# Recognition of UPF0250 protein Ssed_3490 by an antibody Fv

The antibody covers a mixed surface on Ssed_3490, a UPF0250 protein from Gammaproteobacteria. It comprises an N-terminal stretch of hydrophobic and acidic residues, strands bearing nonpolar and basic side chains, and part of a later helix. All structures and outcomes here are computed, with each effect derived by comparing predicted interfaces rather than by measurement.

Target sequence: MLDTKFDELMEFPCAFPYKVVGDASSTLADRVVEVVQRHVPGDYAPTSKTSSKGTYNSITIRVTVQSKEQVETLYTELAAIEGVKRVL

Starting design: VH: QVQLVQSGAEVKKPGASVKVSCKASGYTLTKKTIHWVRQAPGQGLEWMGRIKFKKGKTKYAPRLQDRVTMTRDTSTSTVYMELSSLRSEDTAVYYCARLNNTDRGYWGQGTTVTVSS VL: DVVMTQSPLSLPVTLGQPASISCKSSQSLLIPFGPYYFNWFQQRPGQSPRRLIYWALFQASGVPDRFSGSGSGTDFTLKISRVEAEDVGVYYCMQAYGYPFTFGQGTRLEIK

Numbering is sequential along each chain. Antibody residues are marked heavy or light, and unmarked numbered residues belong to the target. Each mutant is made from the baseline, the best design so far.

1. With serine in place of heavy Thr102 and valine in place of light Ile31, predicted binding resembles that of the baseline. Serine gives up a faint contact with Cys14, and valine only grazes Arg86, where isoleucine makes a backbone hydrogen bond. Another backbone bond, to Lys5, is lost, but a new one between heavy Asn101 and Leu9 may compensate. Neither substitution is kept.

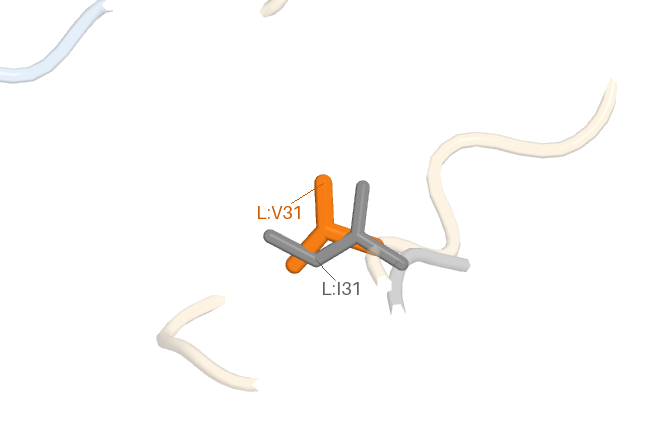
Valine (orange) in place of light Ile31 (gray), with no target residue, blue in other close-ups, near enough to draw. Throughout, dashed lines are the polar contacts of just the one model drawn; the discussion ignores those that don't recur across predictions.

2. Glutamate in place of heavy Asn101 renders the antibody a weaker predicted binder and is dropped. Asparagine just brushes Leu9. Added negative charge may be unwelcome near Glu8 and Glu11, but the mutant cannot be placed reliably enough to tell.

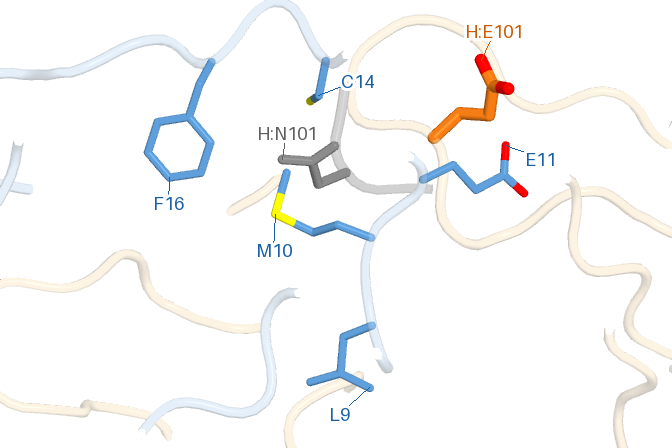
Glutamate in place of heavy Asn101, with target Leu9, Met10 and Glu11.

3. The mutant with arginine in place of light Gly34 and threonine in place of light Tyr99 is expected to engage the target about as strongly as the baseline, which stands. Glycine's backbone hydrogen bond with Val87 gives way to arginine packing against Leu88. Tyrosine's hydrogen bond to Glu8 disappears, while heavy Lys59 gains a salt bridge to that carboxylate, suggesting an even exchange.

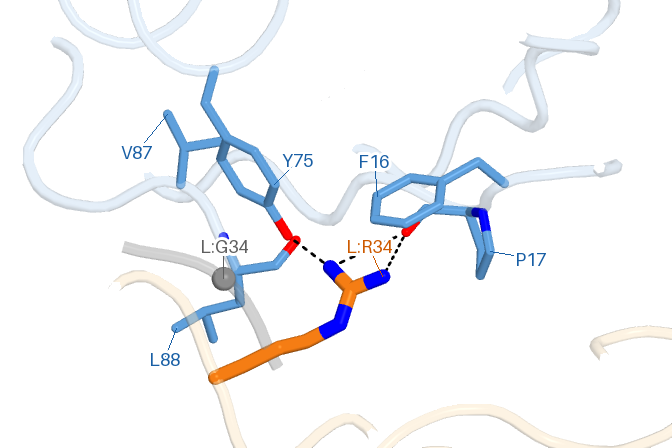
Arginine in place of light Gly34, with target Tyr75, Val87 and Leu88.

4. Histidine in place of heavy Arg98, with proline in place of light Tyr99, seems neutral for modelled binding. The pair removes side chains that form a salt bridge with Glu11 and a hydrogen bond to Glu8. Because the mutant's pose is uncertain, this is poor evidence that either is dispensable. The baseline is unchanged.

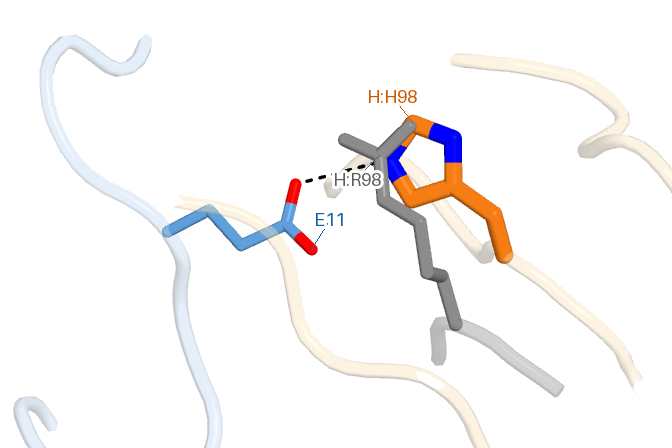
Histidine in place of heavy Arg98, with target Glu11.

5. With tryptophan in place of light Phe58, predicted binding surpasses that of the baseline. Phenylalanine, in CDR-L2, lies against Pro17 and Lys19, and the larger indole reaches Thr60 as well. Broader coverage of the strands plausibly outweighs the loss of the backbone bond between light Gly34 and Val87. This mutant becomes the baseline.

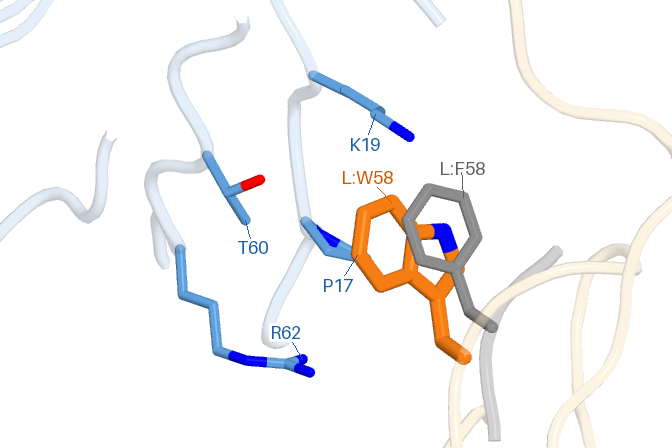
Tryptophan in place of light Phe58, with target Pro17, Lys19 and Thr60.

6. Proline in place of heavy Thr102 and phenylalanine in place of light Tyr36 leave computed affinity much the same. Proline settles against Cys14, where threonine only skims Cys14 and Ala15. The aromatic ring trades a marginal contact with Arg86 for one with Leu88. These small adjustments are not carried forward.

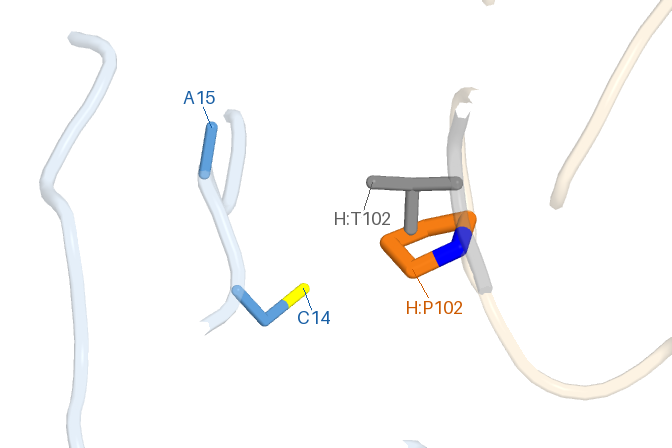
Proline in place of heavy Thr102, with target Cys14 and Ala15.

7. The mutant with tyrosine in place of light Leu30 is predicted to hold the target about as firmly as the baseline. Leucine, in CDR-L1, scarcely reaches Arg86, and tyrosine finds no lasting partner, so the added bulk apparently buys nothing. Leucine stays.

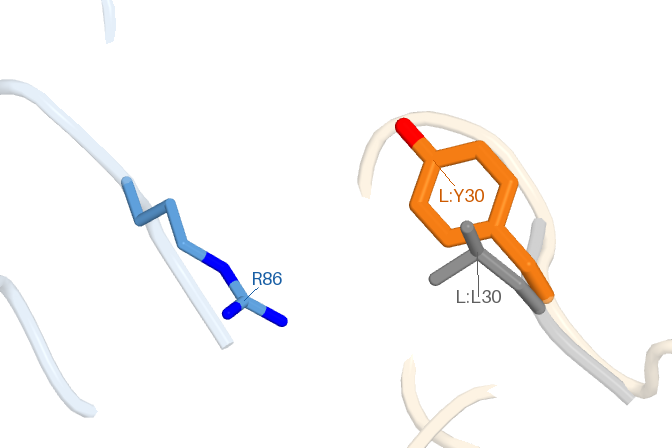
Tyrosine in place of light Leu30, with target Arg86.

8. Lysine in place of light Pro32 appears to make little difference to modelled binding. Neither residue keeps in contact with the target, which probably explains the tolerance of so different a side chain. Proline is retained.

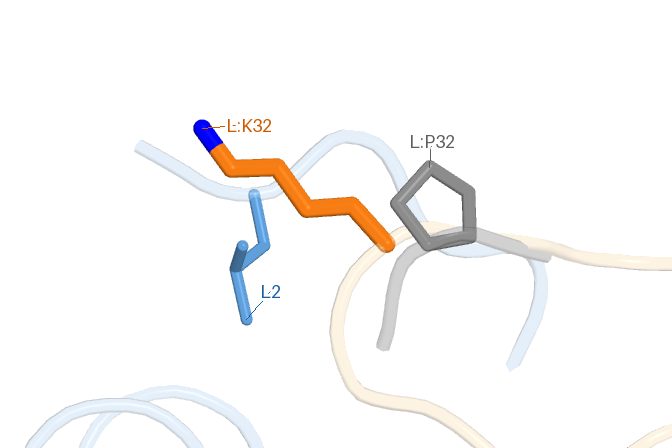
Lysine in place of light Pro32, with target Leu2.

9. With leucine in place of light Trp58, predicted binding trails that of the baseline. The mutant has no dependable pose, but a smaller aliphatic group presumably cannot span Pro17, Lys19 and Thr60 as the flat indole does. Tryptophan stays.

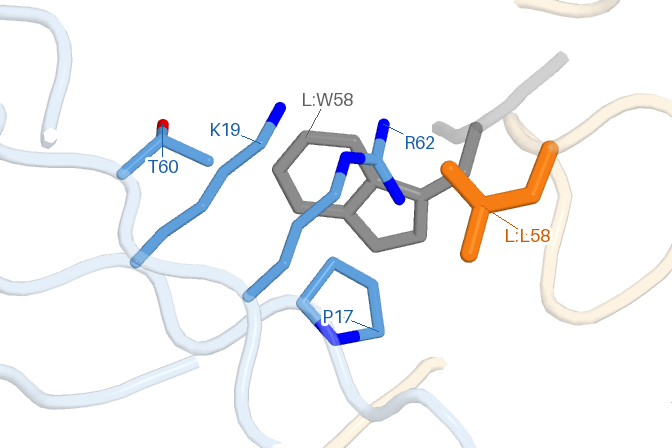
Leucine in place of light Trp58, with target Pro17, Lys19 and Thr60.

10. Histidine in place of heavy Asn100 and phenylalanine in place of light Trp58 lower the expected affinity, and both are dropped. Histidine loses asparagine's backbone pairing with Glu11 but hydrogen-bonds along the backbone from Glu8 to Met10. Phenylalanine holds only Pro17, although light Gly34 regains its bond with Val87. The smaller ring is a likely contributor, given mutant 5, while histidine's own effect is unresolved.

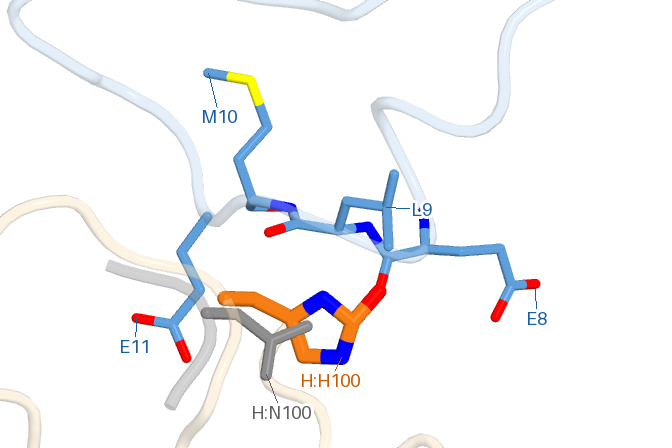
Histidine in place of heavy Asn100, with target Glu8, Leu9, Met10 and Glu11.

11. The mutant with arginine in place of heavy Lys32 and asparagine in place of light Phe33 is predicted to engage the target more strongly, and becomes the baseline. In CDR-H1, arginine forms a salt bridge with Glu11, which lysine merely rests against in the preceding baseline. Asparagine exchanges phenylalanine's contact with Tyr75 for one with Ala79 and a hydrogen bond to the Val87 backbone. Light Gly34 also bonds with Val87, and light Leu30 closes on Arg86. Either substitution could contribute.

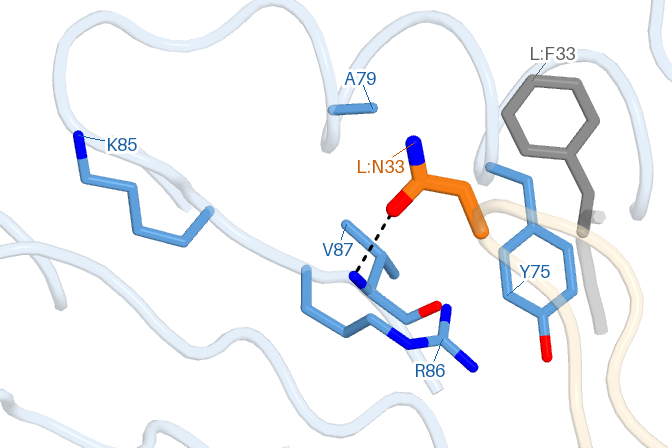
Asparagine in place of light Phe33, with target Tyr75, Ala79 and Val87.

12. Aspartate in place of heavy Asn100, with serine in place of light Leu30, seems to help modelled binding greatly, and both enter the baseline. Serine replaces leucine's packing against Arg86 with a hydrogen bond, a natural match for a guanidinium group. In the same loop, light Ile31 now meets Leu2, and light Tyr37 lies against Thr4 and bonds to its backbone. Aspartate stays against Leu9 and Met10, but sheds asparagine's backbone bonds and puts like charge near Glu11. The contacts point to a better-seated CDR-L1, although neither substitution is tested alone.

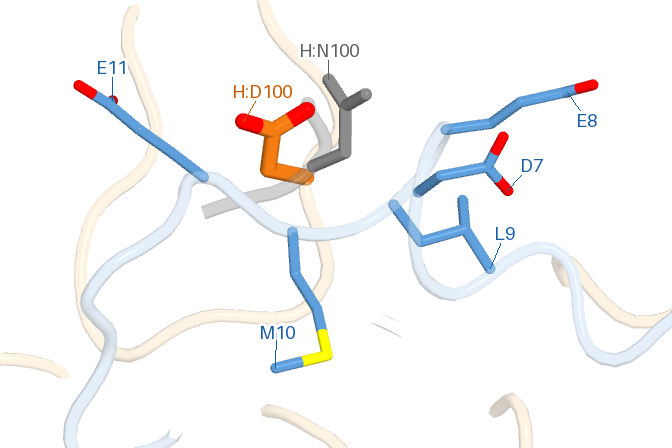
Aspartate in place of heavy Asn100, with target Glu8, Leu9, Met10 and Glu11.

13. With glutamate in place of light Tyr97, predicted binding falls far behind that of the baseline. This CDR-L3 position keeps its backbone bond to Lys5 but loses the ring's contact with Leu2. Light Ile31 also releases Leu2, and light Tyr37 releases Thr4. A carboxylate is presumably a poor partner for leucine, and new hydrogen bonds to Arg86 do not make up the loss. Tyrosine stays.

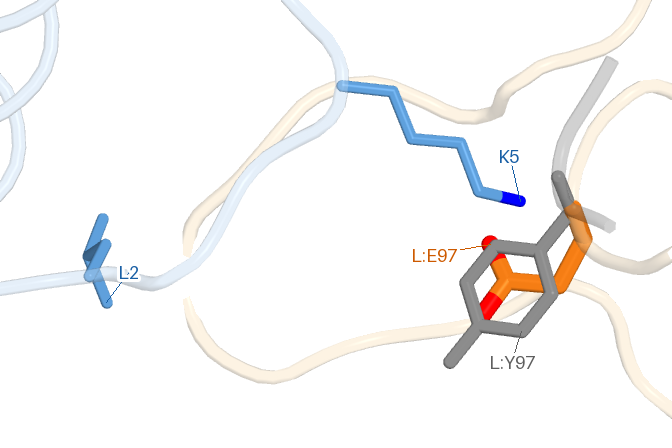
Glutamate in place of light Tyr97, with target Leu2 and Lys5.

14. Glutamate in place of heavy Asn101 and lysine in place of light Pro32 render the antibody a far weaker predicted binder, and neither is kept. Lysine preserves proline's backbone bond to Arg86, whereas glutamate forfeits asparagine's backbone pairing with Leu9. Light Tyr37 loses Thr4 and light Trp55 loses Leu9, despite gains elsewhere at Arg86 and Tyr18. Mutants 2 and 8 implicate the glutamate, though they come from earlier baselines.

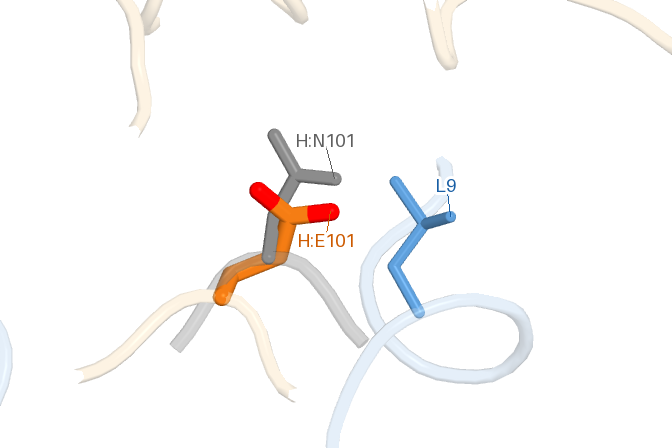
Glutamate in place of heavy Asn101, with target Leu9.

15. The mutant with tryptophan in place of light Tyr54 and histidine in place of light Phe101 is expected to engage the target much less strongly, and is set aside. Tryptophan, at a framework position, keeps Pro17 and adds Phe16, but histidine abandons phenylalanine's contact with Leu9. A more polar ring beside that leucine is a plausible cause, though the tryptophan may share the blame.

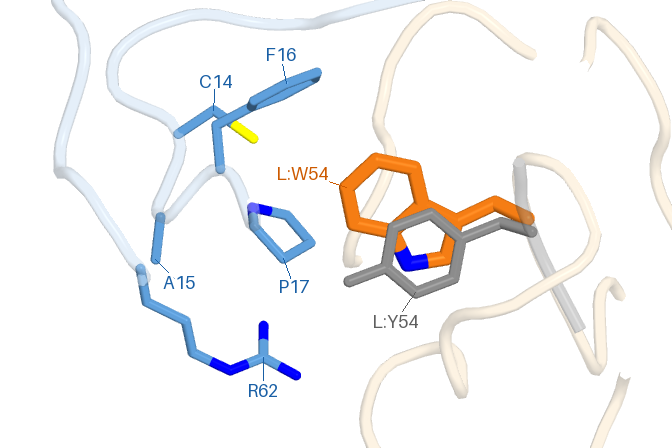
Tryptophan in place of light Tyr54, with target Phe16 and Pro17.

16. Phenylalanine in place of light Asn33 appears to hurt modelled binding severely. This reversion isolates the asparagine, which fits against Ala79 and Val87 and bonds to the latter's backbone. A phenyl ring offers no equivalent polar group, but the mutant's placement is too uncertain to confirm that explanation. The baseline stands.

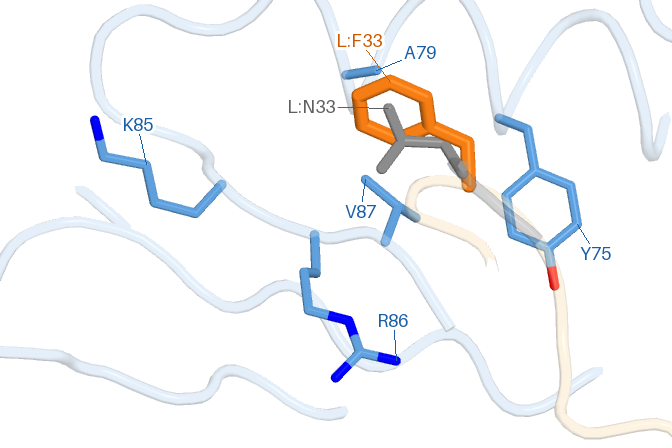
Phenylalanine in place of light Asn33, with target Tyr75, Ala79 and Val87.

17. With valine in place of light Asn33, predicted binding trails the baseline by a wide margin. Valine nestles against Tyr75 and Ala79 but lacks the bond to Val87. Contacts elsewhere shift both ways, with light Tyr37 losing its bond to Thr4. Since small and large nonpolar residues both fare badly, hydrogen bonding probably matters more here than size. Asparagine stays.

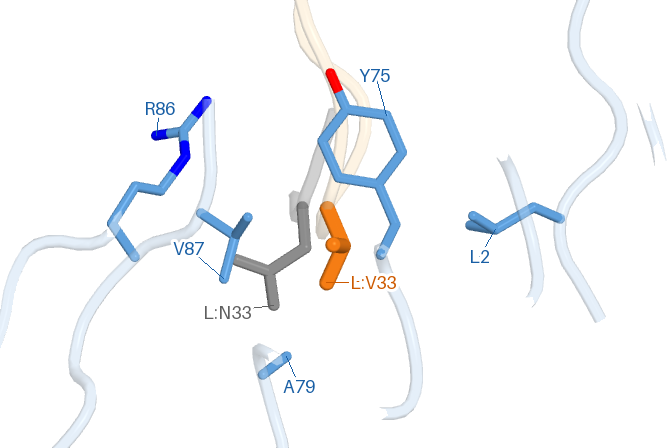
Valine in place of light Asn33, with target Tyr75, Ala79 and Val87.

The best design overall is mutant 12, predicted to bind far better than the start and modelled with a confident interface. It carries the new residues heavy Arg32, heavy Asp100, light Ser30, light Asn33 and light Trp58.

Final design: VH: QVQLVQSGAEVKKPGASVKVSCKASGYTLTKRTIHWVRQAPGQGLEWMGRIKFKKGKTKYAPRLQDRVTMTRDTSTSTVYMELSSLRSEDTAVYYCARLDNTDRGYWGQGTTVTVSS VL: DVVMTQSPLSLPVTLGQPASISCKSSQSLSIPNGPYYFNWFQQRPGQSPRRLIYWALWQASGVPDRFSGSGSGTDFTLKISRVEAEDVGVYYCMQAYGYPFTFGQGTRLEIK

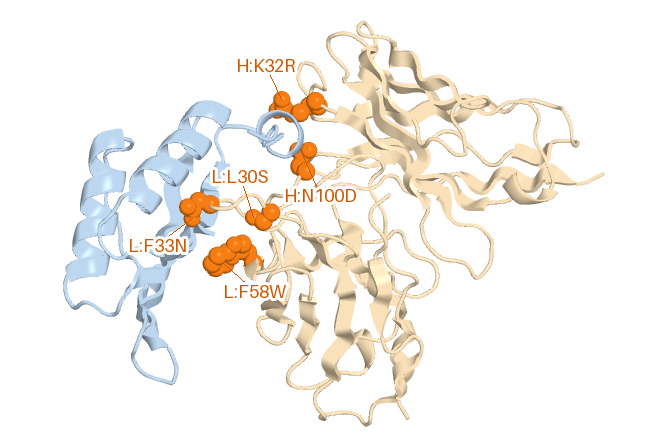
The final complex, with the target pale blue, the antibody pale orange and side chains that differ from the start as orange spheres.

The predictions favor aromatic cover over the target's nonpolar patches and hydrogen bonding along its C-terminal strand. Single substitutions give the clearest support to three residues: light Trp58 across Pro17, Lys19 and Thr60, light Asn33 at the Val87 backbone, and light Tyr97 against Leu2. Paired substitutions suggest, less firmly, a small polar residue like light Ser30 for Arg86, a cation like heavy Arg32 for Glu11, and a hydrophobic ring like light Phe101 for Leu9. Heavy Asn101 is worth keeping at the Leu9 backbone, while the value of heavy Asp100 itself is unresolved.

The models disfavor smaller side chains at light 58, nonpolar ones at light 33, and glutamate at light 97 or heavy 101. Added bulk is expected to help only where it finds target surface to cover.